The target is a lysozyme inhibitor of the LprI family from Pseudomonadota. The site considered here combines helical surface with strands and neighbouring loops.

Target sequence: MGAILPVQPSHAAGFDCKYAKTQVEHLICAQPELSRLDDQVKVLYDKIQGETAGRDGETGEWRDPMAKEQTHWRETVRDRCQDAACLKSAYVARIAAMKKNWADALDPEDR

The starting binder is a 120-residue nanobody: QVQLQESGGGLVQPGGSLRLSCAASGSTSNVKIMGWYRQAPGKQREQVATIGRRGTTNYADSVKGRFTISRDNAKNTVYLQMNSLKPEDTAVYYCNAAELFYGGEPIESWGQGTQVTVSS

Structure prediction before any mutation:
Amino acid sequence: MGAILPVQPSHAAGFDCKYAKTQVEHLICAQPELSRLDDQVKVLYDKIQGETAGRDGETGEWRDPMAKEQTHWRETVRDRCQDAACLKSAYVARIAAMKKNWADALDPEDR
Amino acid sequence: QVQLQESGGGLVQPGGSLRLSCAASGSTSNVKIMGWYRQAPGKQREQVATIGRRGTTNYADSVKGRFTISRDNAKNTVYLQMNSLKPEDTAVYYCNAAELFYGGEPIESWGQGTQVTVSS
């Protein structure tokens, strides 16, 4: 019997893991590697959102392109996965895409 | 709760300068974007300038080259240096702070406003 250190669940998809409802959310919360990747996405998301959200100067409407992109990815890529291997591939690709597509909103060390 | 305290407004002649300050206090850890808006009598409130935590700025076309927004993150304070002021810059200037959350709606806080009057 080996000692297993407790791994505190992280927020996944912008929620506390105690609020996980779908099978995808449960898989993310249950797998330490997926939880770590989700944390990376959240860190990148927060940094990008903080430099790119704001009100449109002409219309006055709130715009948040990072939030819109994240919702689209979550609904069309992440939540279409049926197992942990799919989720790992989706998260790895998402992190790479965020660093590439949003480089101007990130410090060099975050790329 | 985020509270905003503006200062620096007043009466100035055309061509003059003013520097506005706005200090944020309270639970400021999620304040990502700060900025200045203005509202002249009979007009809608309009964005003047915004700044992100890493210094990304946006300016209204009408103030580009004349106004400079800056931010001191350690003091949770945003500044607006207004140069070459014109009568059309006359307005109440409001400080704004936007708290941003992963997957949630932004929460905006507003100051009470400071009057800027540009007149001979």

All structures and binding effects here are computed from modelled complexes, not measured. Residues are numbered sequentially along each chain, without an antibody scheme.

At the start, the binder's CDR1 loop rests on target G50 and A53, CDR2 engages target E51 and A105 to D107, and CDR3 reaches a surface that includes target Y45, Q49, R55 and W62. This design is the current lead until a mutant improves on it.

If you make A98M in CDR3, predicted binding stays about level, and the lead stands. Alanine and methionine both lie against target W62, so the extra length appears to add little.

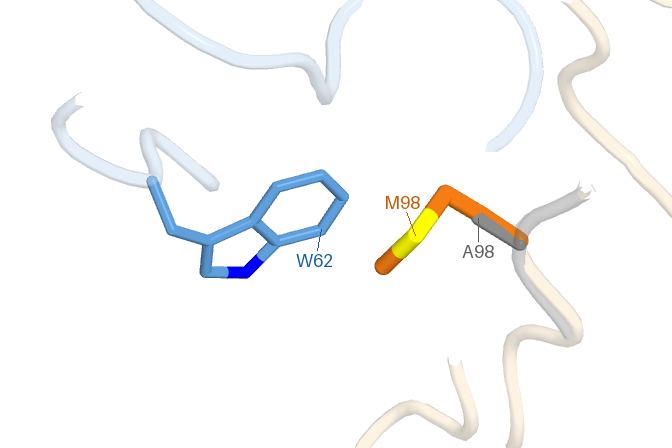
A98M beside target W62, with the old side chain gray, the new one orange and target residues blue. In every panel, a dashed line is a polar contact in that particular model; only those that persist from model to model count as bonds in the text.

Taken alone, the P106E mutant is predicted to bind about as tightly as the current lead, and is not kept. Glutamate preserves this CDR3 position's contact with target W62, while binder K32 gains a salt bridge to target D46 and a hydrogen bond to Q49. Added contacts need not bring a net gain.

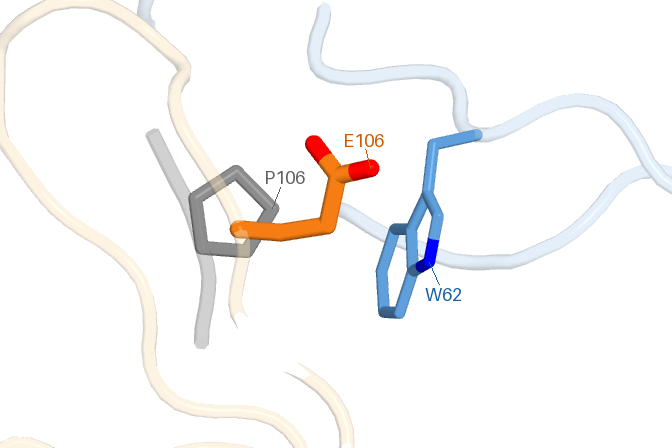
P106E beside target W62.

The binder with I33V in CDR1 roughly matches the current lead in predicted binding, so isoleucine stays. Isoleucine rests on target A53, whereas the shorter valine only grazes G50 and A53, apparently at little cost.

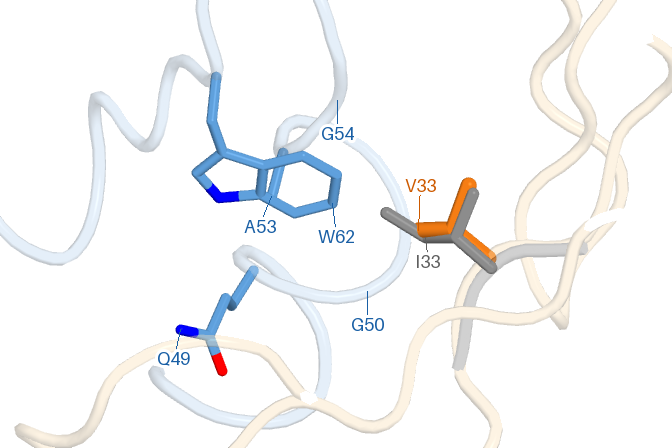
I33V near target G50, A53 and W62.

There is reason to expect that N58K in CDR2 strengthens binding, and it becomes the current lead. Asparagine has no lasting target contact; lysine brushes target T52, and binder K32 gains a salt bridge to target D46. Added positive charge may suit this site's acidic residues, though so light a contact leaves the cause uncertain.

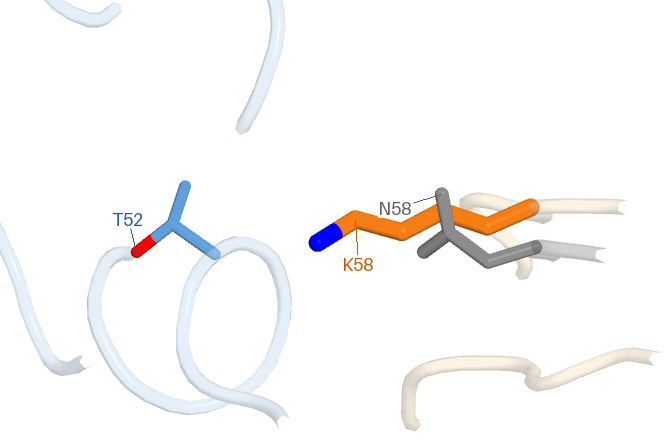
N58K beside target T52.

If you make G52T in CDR2, predicted binding goes up, and the substitution is carried forward. Glycine only skims target G50 and E51, while threonine sits against E51 and hydrogen-bonds to it. That direct hold seems to outweigh the loss of backbone hydrogen bonds from binder R53 and T56 to target E51, and of binder R54's contact with target A105.

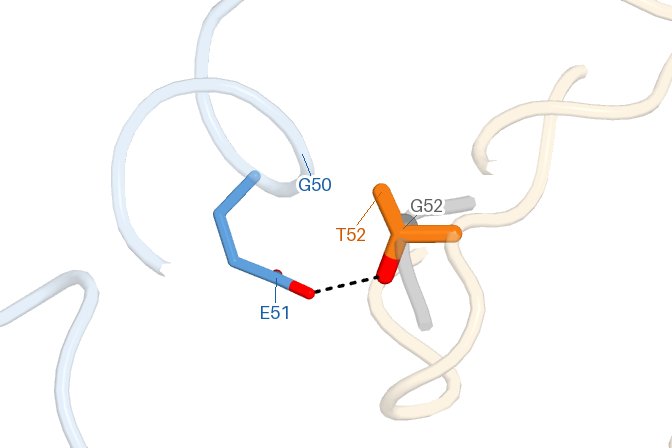
G52T beside target G50 and E51.

Taken as a whole, T56F/A98I/E99R is predicted to bind more tightly than the current lead, and replaces it. In CDR2, F56 trades a hydrogen bond to target E51 for packing against that residue. In CDR3, I98 keeps the contact with target W62, and position 99 has no consistent target contact before or after. Binder R54 recovers its packing with target A105 but loses a hydrogen bond to that backbone, and binder E108 comes off target W62. No single substitution can be given the credit.

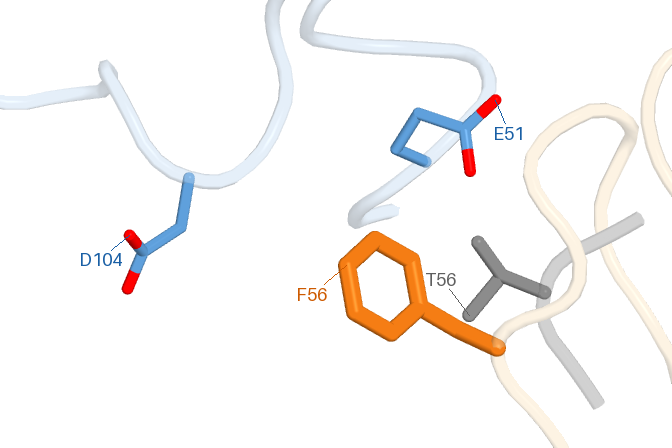
T56F near target E51 and D104.

The binder with I33M/F56V/P106F is predicted to fall far short of the current lead. M33 and V56 keep only faint contact with target A53 and E51 respectively, while F106 still meets target W62. Binder framework residue Q47 also loses its hold on target R55 and G57. New contacts from binder L100 and F101 apparently do not compensate.

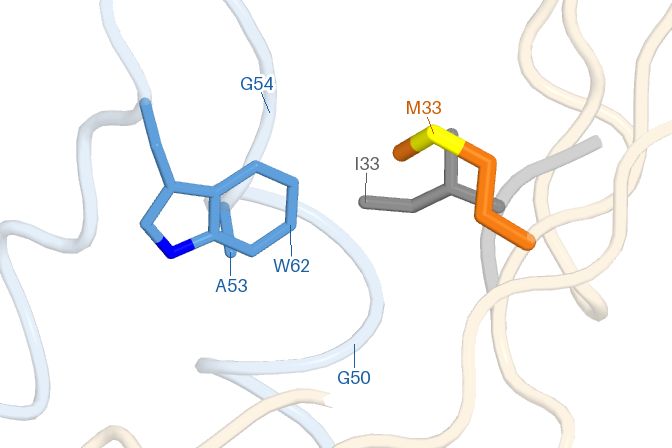
I33M among target G50, A53, G54 and W62.

There is reason to expect that R54N/Y102D/P106I makes binding much weaker, so the lead stands. The mutant cannot be placed reliably, leaving only the old contacts as a guide. Binder R54 forms a salt bridge with target D107 and hydrogen-bonds to the backbone of D104 and L106. Binder Y102 lies against target G14, K42 and Y45 and hydrogen-bonds to Q70, while binder P106 meets target W62. Both CDR2 and CDR3 may therefore lose their footing.

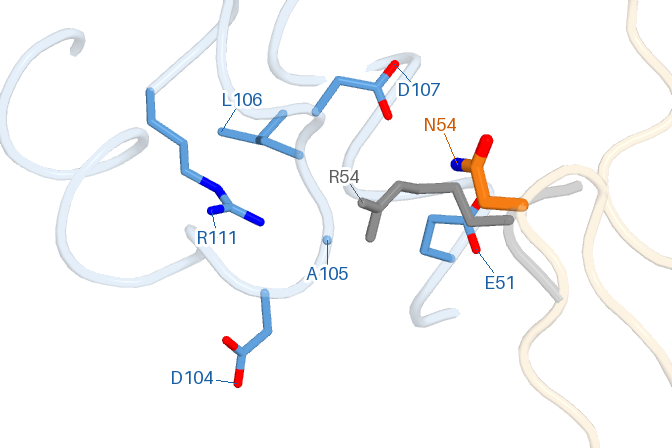
R54N, laid onto the earlier design's pose, near target E51, D104, L106 and D107.

If you make R54Y/F101Q/P106D, predicted binding drops steeply, and the mutant is set aside. No dependable bound arrangement emerges. Tyrosine cannot reproduce arginine's salt bridge to target D107, which is a plausible cause. However, binder F101, lightly touching target Q49, and binder P106, against target W62, change at the same time.

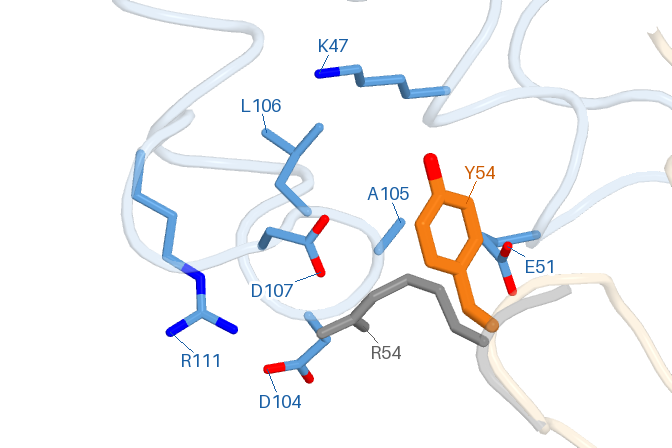
R54Y, laid onto the earlier design's pose, near target E51, A105, D107 and R111.

As a set, K32N/L100Q/Y102D is predicted to bind far less tightly than the current lead, and its placement is uncertain too. In the lead, binder K32 contacts target G50, L100 contacts target Q49 and W62, and Y102 covers the patch around target Y45. Replacing leucine and tyrosine with strongly polar residues probably sacrifices useful packing.

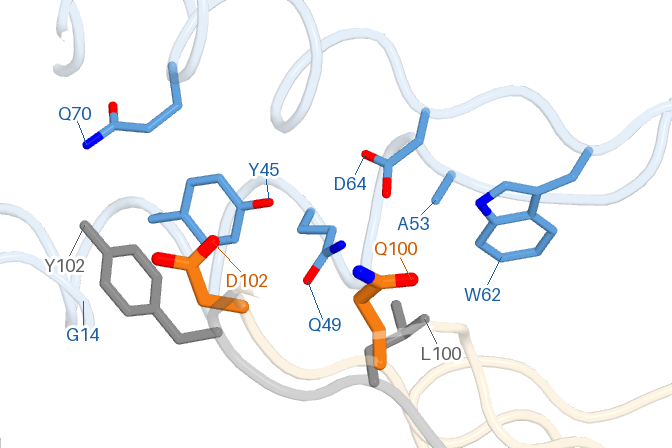
Y102D and L100Q, laid onto the earlier design's pose, near target Y45, Q49, W62 and Q70.

The binder with P106I alone underperforms the current lead in predicted binding. Isoleucine still meets target W62, but binder I33 leaves target A53 and binder Y102 loses its hydrogen bond to target Q70. Since glutamate is tolerated here in the starting design, the trouble may be isoleucine's branched shape more than the loss of proline.

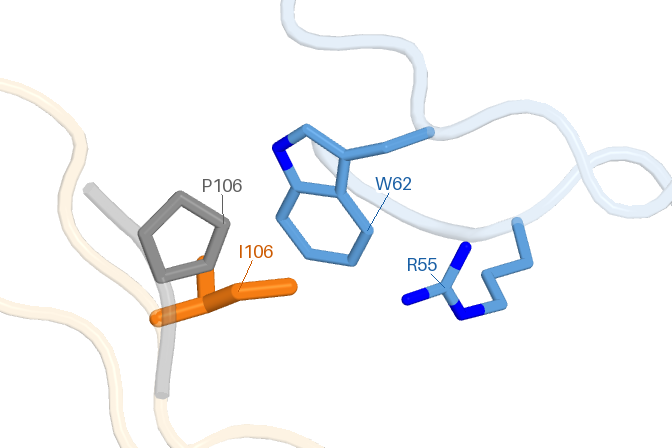
P106I beside target R55 and W62.

There is reason to expect that F101D/P106F/E108Y greatly weakens binding, and it is not kept. The binder adopts a different pose, with D101 lacking a stable partner, F106 against target G50 and E51, and Y108 against target T52, G54 and R63. Position 106 no longer meets target W62, and position 108 loses its salt bridge to target R55. Even with new backbone hydrogen bonds, this arrangement seems a poor substitute.

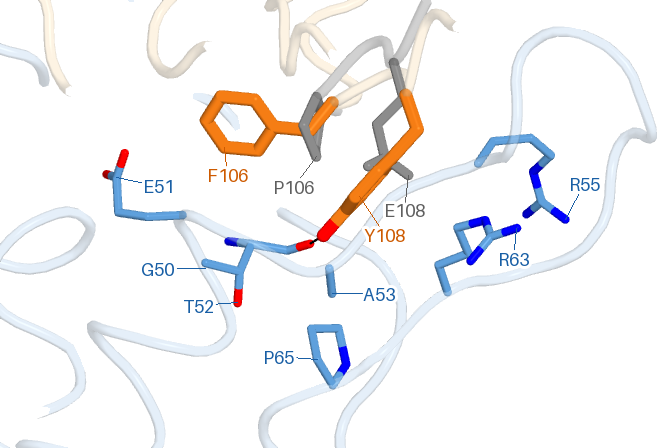
E108Y and P106F, with the old binder laid onto the new pose, near target E51, T52, R55 and R63.

If you make L100N in CDR3, predicted binding falls sharply, so leucine stays. Leucine nestles against target Q49 and W62, whereas asparagine holds no lasting contact. Binder I33 and Y102 also lose their links to target A53 and Q70 respectively, and a new salt bridge from binder R53 to target D107 does not rescue the mutant. Leucine's nonpolar surface likely helps seat the surrounding loops.

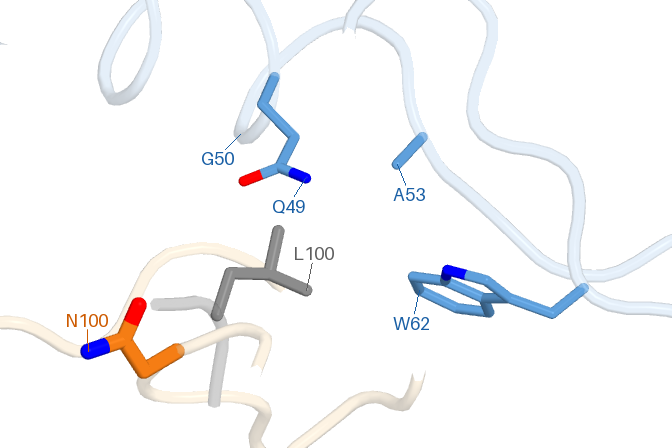
L100N among target Q49, G50, A53 and W62.

Taken alone, Y102D is predicted to bind far less tightly than the current lead. Aspartate gains a salt bridge with target K42 but gives up the ring's packing against target G14, K42 and Y45 and the hydrogen bond to Q70. It also brings negative charge near target D46. Lost packing and repulsion plausibly outweigh the new ion pair, and may contribute in both triple mutants containing Y102D.

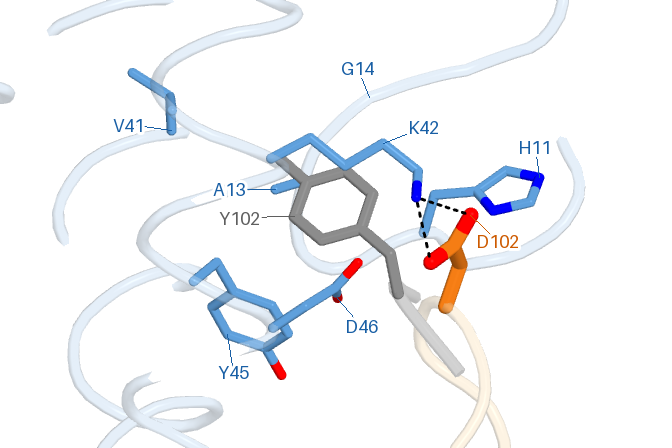
Y102D among target G14, K42, Y45 and D46.

The binder with E108D in CDR3 is predicted to roughly match the current lead, which stays unchanged. The shorter acid retains the salt bridge to target R55, suggesting that charge matters more than reach. Binder I33 shifts from target A53 to W62, and binder Y102 loses its hydrogen bond to target Q70, so that bond appears dispensable here.

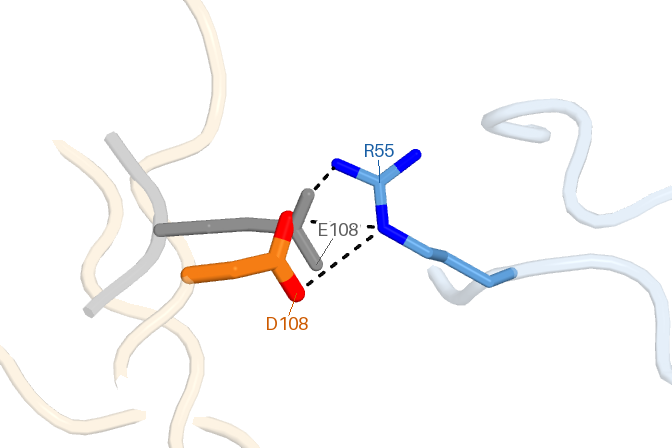
E108D beside target R55.

There is reason to expect that I33V/F56S/L100I makes binding much weaker, and the lead is retained. I100 keeps contact with target Q49 and W62, but V33 hardly reaches target A53 and S56 hardly reaches target E51. As I33V alone is neutral in the starting design, suspicion falls on the lost aromatic ring or the altered branching at binder position 100, though neither is isolated.

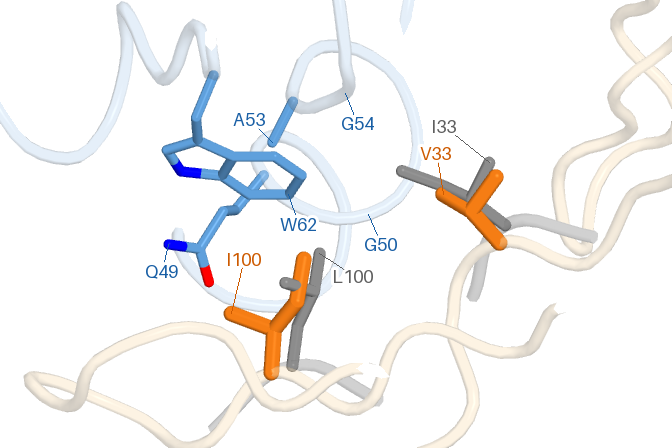
L100I and I33V among target Q49, G50, A53 and W62.

If you make F56L/I98D/E108Q, predicted binding goes down a long way, and the mutant is dropped. L56 only grazes target E51. D98 gives up packing with target W62 for a salt bridge to R55, while Q108 touches that arginine without its former charge pairing. Relocating the salt bridge apparently fails to make up for the lost packing.

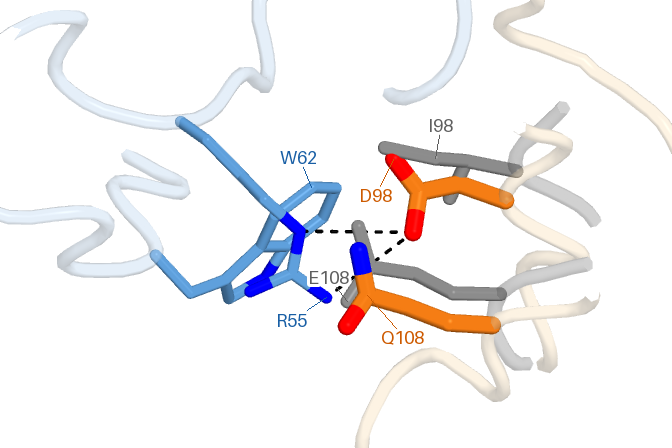
E108Q and I98D beside target R55 and W62.

The best design overall carries G52T/T56F/N58K/A98I/E99R. It is predicted to bind far better than the start, with a confidently modelled interface in which binder Q47 and K58 both hydrogen-bond to the backbone of target R55.

Final sequence: QVQLQESGGGLVQPGGSLRLSCAASGSTSNVKIMGWYRQAPGKQREQVATITRRGFTKYADSVKGRFTISRDNAKNTVYLQMNSLKPEDTAVYYCNAIRLFYGGEPIESWGQGTQVTVSS

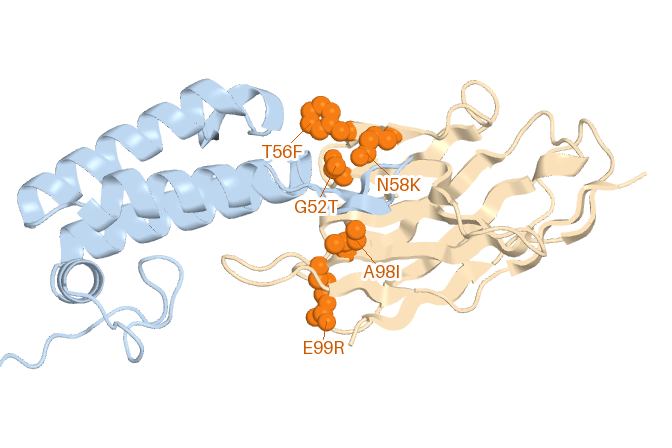
The whole final complex, with the target pale blue, the binder pale orange and side chains that differ from the start as orange spheres.

For this target, the predictions favor a CDR3 built on nonpolar and aromatic packing. The clearest cases are leucine at binder position 100, against target Q49 and W62, and tyrosine at 102, against target G14, K42 and Y45. Supporting them are a nonpolar residue at 98 and proline at 106, both on target W62, and either acid at 108 to pair with target R55.

In CDR2, the predictions favor threonine at 52 to engage target E51, and lysine at 58. Phenylalanine at 56, on target E51, and arginine at 54, paired with target D107, also look worth keeping, although that evidence comes only from combined substitutions. The binder changes to avoid are a small polar residue at 100, an acid at 102 near target D46, and isoleucine or possibly other bulky hydrophobic residues at 106. More generally, the predictions argue against giving up established packing for a new salt bridge.